# A minibinder against a MerR family regulator

The starting design was a 90-residue minibinder that laid its second and third helices against a mostly helical surface of its target, a MerR HTH family regulatory protein from Actinomycetes.

Target sequence: MGDFYGIAEIADAMGLSRQLVAVWRKRRSHGIPEPDAELASGPIWRRETVEPWIERTRGRLGLAGTRESASRSLRLRTCRRVLRLAALMLEEPQRPRVLNEAADQLRDLIHEVDQSADDVVGALLRELIEPVRDPNVPAELLRVPVIESLPLVTAVARNSPDW

Starting sequence: MSKKLKKLLKKLEKLVEELIKELDDPEDREEYAEAFKKFLKYLMKNPNEKEGENVFAVIYFGTEYMAENSKNKKKAEKLLDEVVEEYAKQ

This is the structural model for those sequences.
């Protein structure tokens, strides 16, 4: 019998409050489908109507758990490791073992960065870790994209009032 | 690179070392000291390279950030203004 969804059932499926889902429905936010019927108790959707949207929207918004803005610690750690990697790339001669270790240390943050909210700071952090995302590319080949990303470190600071 | 710019960048290096000592987090002090020394060394050797502009932006903004709550804030602002002016002349 779970063939129908009301506001409460959508909220439960998405891990959200009923009030938020009701606001989304009223404002037509996020492409929420029109209800299949309007009852005195509220709108209802058939499972076929709303479950594809629930699945896509949870994925798009990262709602398999509430996503939070990147913590101050994550912002600082990411910027520090980018700065260290860049500084090592400017050495002459480069030390490949140390350079690849620094790239690996930045890679350790990718999961946390990918879990942060999709806001301005989150986008900046994703750009900062992007050069090292592929672990099969040796760090020696990443000088250009890493050095080009250095101004993004300042952009993180500018968008961090608690920096 | 002009003798004036070299002199200013050496003054900036010394100032950055002082600012780094004022940072609260010991990990920040170690990481920033090593990185900024290498950035400044690169810039002194390569003031006109494309990469130099990106390196200079980080040095400028990083120094400004570190100086914000420092007893040396006014000194840093004045030195940064002089460095920017001279760097633009190349």
């Amino acid at each position: 019998m779970g063939d129908f969804y009301g506001i409460a059932e959508i909220a439960d499926a998405m891990g959200l409050s009923r009030q938020l889902v009701a606001v989304w429905r009223k404002r037509r936010s996020h492409g929420i489908p029109e209800p299949d019927a309007e009852l005195a108790s509220g709108p209802i959707w058939r499972r076929e109507t709303v479950e594809p949207w629930i699945e896509r929207t949870r994925g798009r918004l990262g709602l398999a758990g509430t996503r939070e803005s990147a913590s101050r610690s994550l912002r600082l750690r990411t910027c520090r490791r980018v700065l260290r990697l860049a500084a090592l790339m400017l050495e002459e001669p480069q030390r490949p073992r140390v350079l690849n270790e620094a790239a690996d240390q930045l890679r350790d943050l990718i999961h946390e960065v990918d879990q942060s909210a999709d806001d301005v700071v989150g986008a900046l952090l994703r750009e900062l870790i992007e050069p090292v995302r592929d672990p099969n590319v040796p760090a020696e080949l990443l000088r250009v994209p890493v050095i080009e990303s250095l101004p993004l470190v300042t952009a993180v600071a500018r968008n961090s009032p608690d920096w | 690179m002009s003798k004036k710019l070299k002199k200013l960048l050496k003054k900036l290096e010394k100032l950055v070392e002082e600012l780094i000592k004022e940072l609260d987090d010991p990990e920040d002090r170690e990481e920033y000291a090593e990185a900024f020394k290498k950035f400044l060394k690169y810039l002194m050797k390569n003031p006109n390279e494309k990469e130099g502009e990106n390196v200079f932006a980080v040095i400028y903004f990083g120094t400004e950030y570190m100086a914000e709550n420092s007893k040396n804030k006014k000194k840093a602002e004045k030195l940064l203004d002089e460095v920017v002016e001279e760097y633009a002349k190349q």

On the binder's helix 2, Y32, A35, F39 and Y42 covered a nonpolar strip running from target L83 to L90, while binder D25, E27 and D28 formed salt bridges with target R80. Helix 3 followed the target from I147 to W163. All structures and binding outcomes described here were computed rather than measured.

## Round 1: V55A

Binder V55, on helix 3, only grazed target L90 and L150. With V55A, predicted affinity fell far below that of the starting design. No reliable pose emerged, and such light contacts hardly explain the loss, although the valine may have supported the binder's own packing.

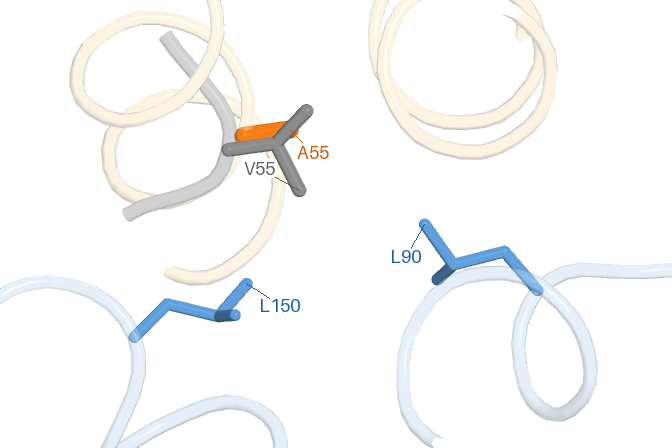
V55A laid onto the earlier pose, with the old side chain gray, the new one orange, and target L90 and L150 blue. Dashes in these pictures mark polar contacts in a single prediction; the text counts only contacts that most of the models share.

## Round 2: Y65M

Binder Y65, on helix 3, rested against target W163. The predicted effect of Y65M on binding was roughly neutral, and tyrosine stayed. Methionine met target A157 instead. Binder K45 gained a salt bridge to target E92 while binder D25 and E27 lost theirs to target R80, changes that may have offset each other.

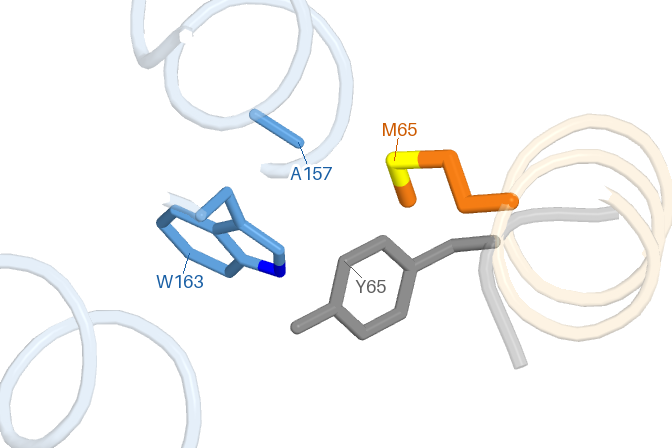
Y65M beside target A157 and W163.

## Round 3: D25Y, A35M, Y42K and F61I

The binder's loop residue D25 paired with target R80, A35 touched target L83, Y42 met target L90, and F61 covered target T154 and A157. The substitutions left a much weaker predicted binder. It could not be placed with confidence, and no single change can be blamed.

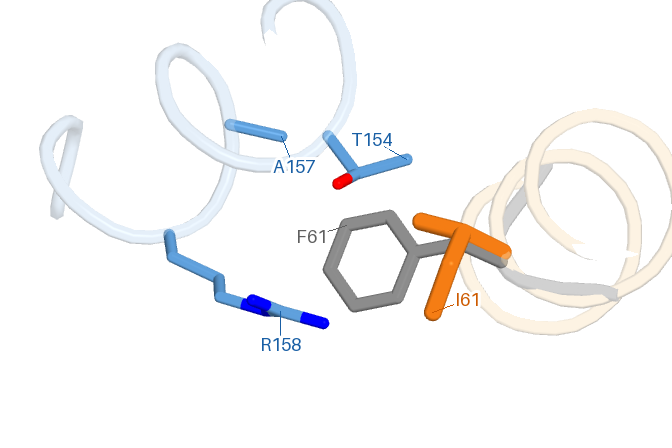
F61I laid onto the earlier pose, near target T154, A157 and R158.

## Round 4: V58F

Binder V58, on helix 3, sat against target L150. The predicted outcome of V58F was a loss of affinity. The pose became uncertain, perhaps because a rigid aromatic ring was too bulky for this part of the interface.

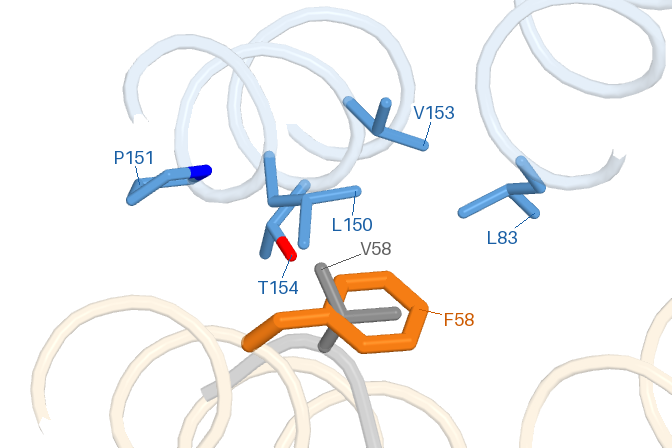
V58F among target L83, L150, P151, V153 and T154.

## Round 5: F61Q

Binder F61, on helix 3, lay over target T154 and A157. The computed change in binding for F61Q was a large increase, and the variant became the working design. Glutamine contacted target P151 and T154. Binder A57 also reached target P151, and binder Y65 reached target A157 and R158. A flexible polar side chain probably suited this partly polar surface better than a ring and let the helix settle.

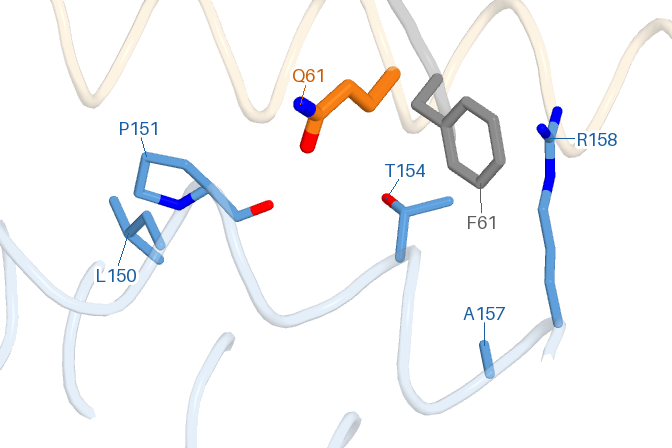
F61Q with target L150, P151, T154, A157 and R158.

## Round 6: K38I, N48D, N54I and A57D

Binder K38, on helix 2, touched target A87 and paired with target E91, but lay near the like charge of target R95. On helix 3, N54 met target I147 and P151, and A57 met the same proline. The binder's loop residue N48 had no lasting contact.

Introducing these substitutions increased predicted affinity, and all were carried forward. I38 still touched target A87 and E91, I54 spread over target I147, E148, L150 and P151, and neither aspartate engaged the target steadily. Binder E34 gained salt bridges to target R84 and R95, and Q61 a hydrogen bond to target R158, which lost its pairing with binder E64. Less repulsion and broader nonpolar packing are plausible causes, though no substitution was isolated.

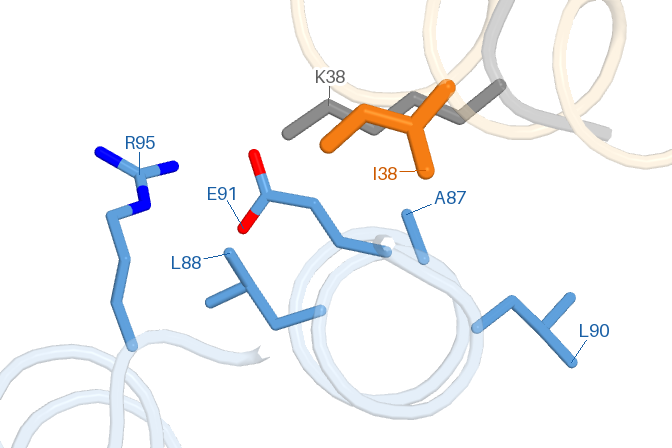
K38I near target A87, E91 and R95.

## Round 7: I38K, I54N, Q61F and Y65L

Binder I38 touched target A87 and E91, I54 covered the patch around target L150, and Q61 met target T154 and R158. Binder Y65 had no stable partner. The predicted affinity of this variant trailed far behind that of the working design.

Lysine again approached target R95, and binder E34 lost its salt bridges. Asparagine covered less surface, phenylalanine could not hydrogen-bond to target R158, and leucine only brushed the target. The reversions probably undid earlier gains, but Y65L may have contributed.

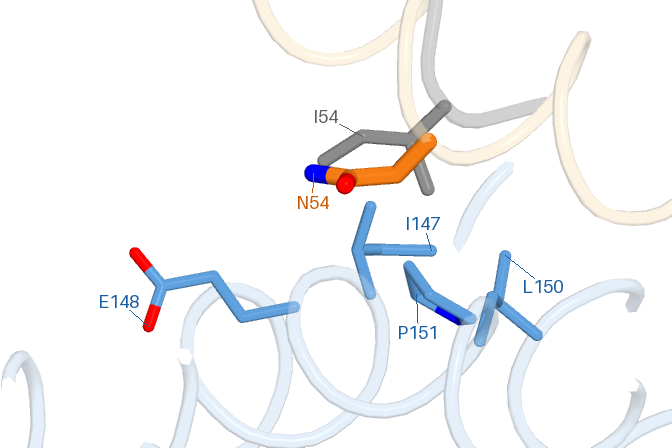
I54N against target I147, E148, L150 and P151.

## Round 8: A35L

Binder A35, on helix 2, scarcely reached target L83, R84 and A87. The modelled effect of A35L on binding was detrimental. Leucine pressed against target L83 and R84, while binder Y32 lost touch with that L83. The contacts alone do not explain the result; leucine's shape may have fitted poorly.

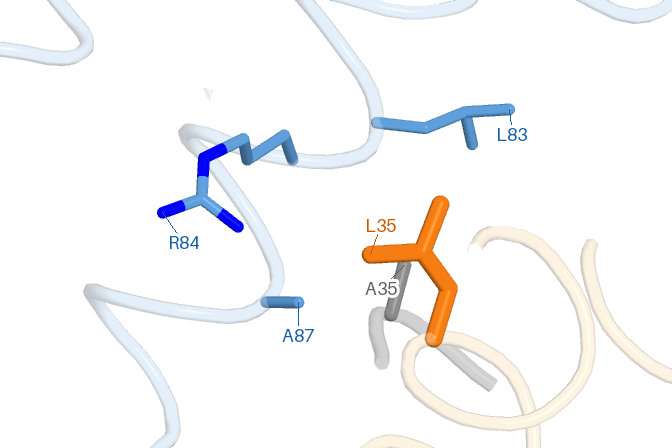
A35L beside target L83, R84 and A87.

## Round 9: D25Y, E27L, D28F and E34R

Binder E27 and D28, early in helix 2, paired with target R80, which D25 grazed. Binder E34 bridged target R84 and R95. Replacing these acids left a far weaker predicted binder.

The pose shifted: Y25 met target W163, L27 met target L76, and F28 lay among target L76, L83, V153 and W163. R34 found no steady partner. The new nonpolar contacts apparently could not make up for lost charge pairing on an arginine-rich surface.

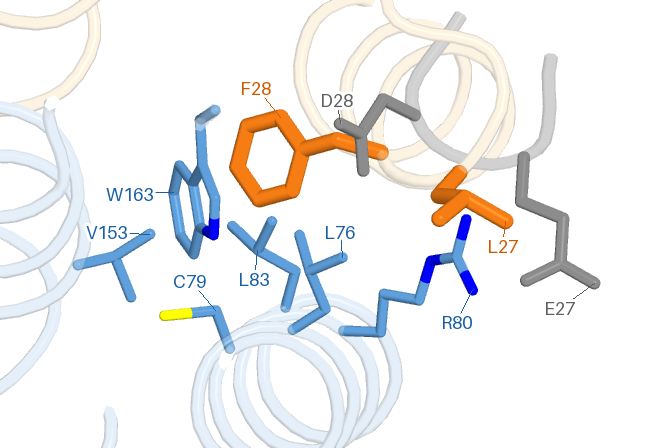
D28F and E27L near target L76, R80, L83, V153 and W163, with the old binder laid onto the new pose.

## Round 10: E31D, I38M, K50R and I54R

On binder helix 2, E31 paired with target R80 and I38 touched target A87 and E91. On helix 3, K50 skimmed target E148 and I54 covered the patch around target L150. The prediction for this set was a loss of affinity.

D31 and M38 kept the same partners. Both arginines formed salt bridges with target E148 but approached the positive target K26, and position 54 no longer reached target L150. Binder E34 also lost target R95. Repulsion and poorer packing may have outweighed the new pairings.

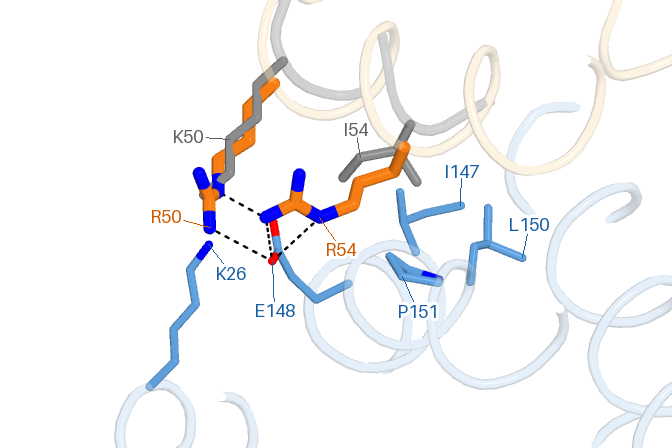
I54R and K50R with target K26, I147, E148, L150 and P151.

## Round 11: Q61R

Binder Q61 touched target T154 and hydrogen-bonded to target R158. The computed change in binding for Q61R was negligible, and glutamine stayed. Arginine kept the threonine contact but put a like charge near target R158. This tolerance suggests that glutamine's advantage over phenylalanine did not depend on the hydrogen bond.

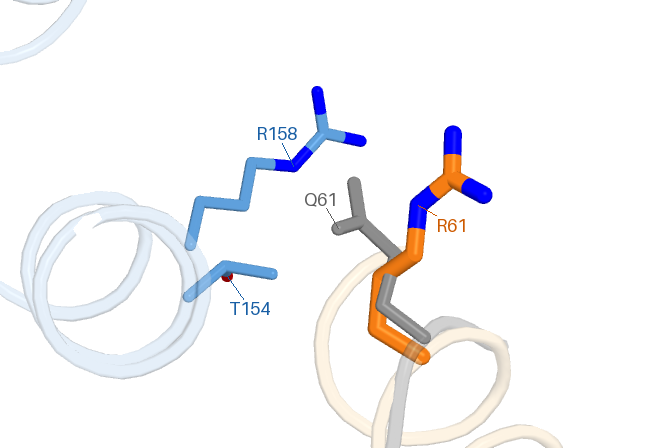
Q61R beside target T154 and R158.

## Round 12: E53A

Binder E53, on helix 3, made no persistent contact with the target. Introducing E53A left predicted affinity about the same, and it was not kept. Alanine also stayed clear of the target, which probably explains the tolerance despite some lost packing by binder Y32 and I54.

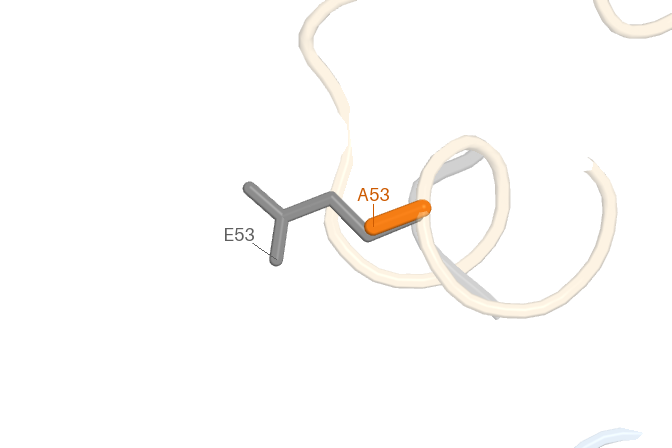
E53A, with no target residue near enough to draw.

## Round 13: V58L

Binder V58 still rested on target L150. The affinity predicted with V58L roughly equalled that of the working design, which kept valine. Leucine reached target L83 as well as L150, so there seemed to be room for a slightly larger aliphatic group, but no reward for it.

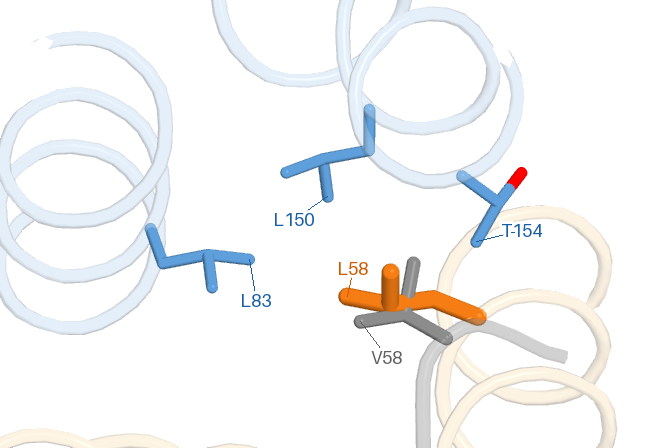
V58L near target L83, L150 and T154.

## Round 14: A35I

Binder A35 made only glancing contact with target L83, R84 and A87. The predicted effect of A35I on binding was favorable, and it entered the working design.

Isoleucine packed against each of those residues, and binder Y65 gained a hydrogen bond to the backbone of target W163, while Q61 lost its bond to target R158. Binder Y32 left target L83, as it had with leucine, so that loss was unlikely to explain round 8. Isoleucine branches closer to the backbone, which may have filled the space toward target A87 better.

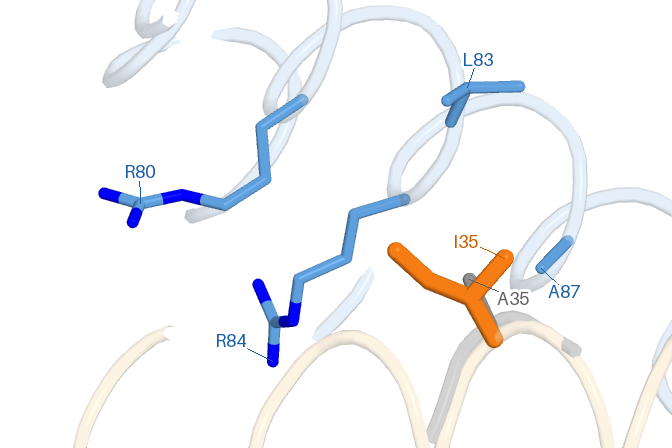
A35I among target R80, L83, R84 and A87.

## Round 15: F39M

Binder F39, on helix 2, spanned target L83, A86, A87 and L90. F39M left a binder of about equal predicted strength and was not adopted. Methionine retained only target A87, so the contacts do not explain why it cost so little.

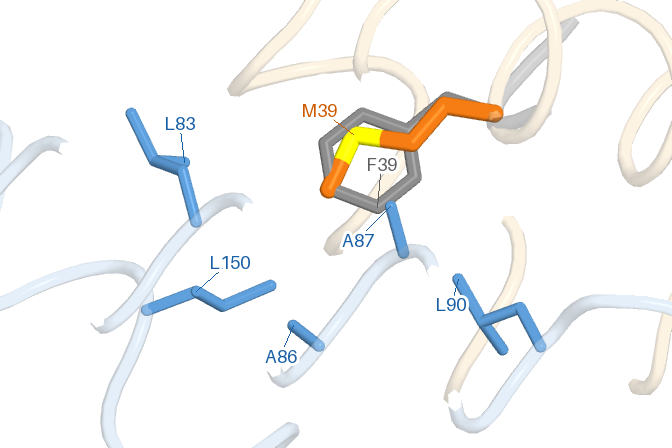
F39M with target L83, A86, A87, L90 and L150.

## Round 16: D28A, Y42F, V58T and Y65M

Binder D28, Y42, V58 and Y65 engaged target R80, L90, L150 and W163, respectively. The predicted outcome was essentially no change in affinity, and the working design stood.

A28 touched target R80 without a salt bridge, F42 kept target L90, T58 made only light contact, and M65 moved to target A157. Binder E27 also lost target R80, whereas F39 gained target L150 and Q61 regained its hydrogen bond. Gains and losses may have balanced.

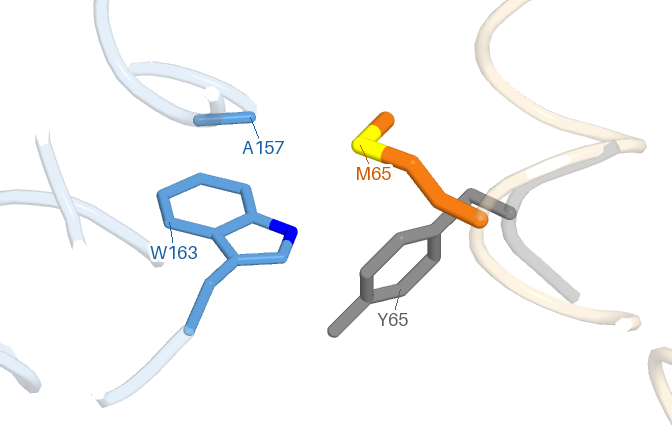
Y65M near target A157 and W163.

## Round 17: I35V, I38E, Y42A and E51K

Binder I35, I38 and Y42 lined the target from L83 to E91, while binder E51, on helix 3, paired with target R143 and touched target I147. The computed change in binding was a large decrease.

In a shifted pose, V35 met target R80, L83 and R84, and A42 met target A87 and L90. E38 paired with target R84 and K51 with target E148, while binder E27 lost target R80 and E34 lost target R95. Smaller nonpolar groups and rearranged charges probably pulled the helices out of register.

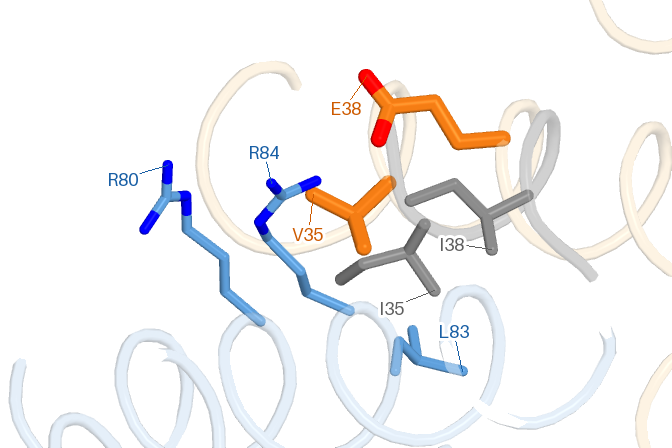
I35V and I38E near target R80, L83 and R84, with the old binder laid onto the new pose.

## The final design

The best design came from round 14 and carried A35I, K38I, N48D, N54I, A57D and F61Q. It was predicted to bind far better than the start, with a confidently modelled interface.

Final sequence: MSKKLKKLLKKLEKLVEELIKELDDPEDREEYAEIFKIFLKYLMKNPDEKEGEIVFDVIYQGTEYMAENSKNKKKAEKLLDEVVEEYAKQ

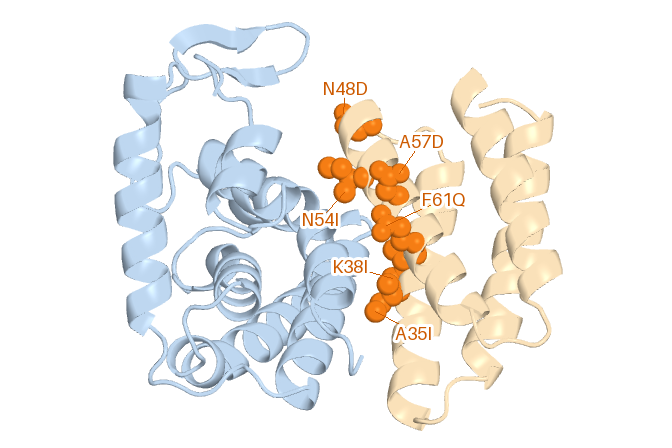
The final complex, with the target pale blue, the binder pale orange, and side chains that differ from the start as orange spheres.

## What the target wants from a binder

The predictions favored a nonpolar center bordered by matched charges. Binder I35, I38, F39 and Y42 covered the target from L83 to E91, while I54 and V58 covered the patch around target L150. Around them, binder E27, D28 and E31 paired with target R80, E34 with target R84 and R95, and E51 with target R143.

Single substitutions gave the clearest preferences in the binder: isoleucine over alanine or leucine at 35, valine over alanine at 55, valine or leucine over phenylalanine at 58, and a flexible polar residue over phenylalanine at 61. Methionine was tolerated at 39 and 65, and alanine at 53.

Grouped substitutions suggested, less firmly, keeping positions 38 and 54 nonpolar and avoiding positive charge near target R95 and K26. Some salt bridges to target R80 were dispensable, but the predictions disfavored replacing the acidic border wholesale, or shrinking helix 2's nonpolar side chains while rearranging the charges around them.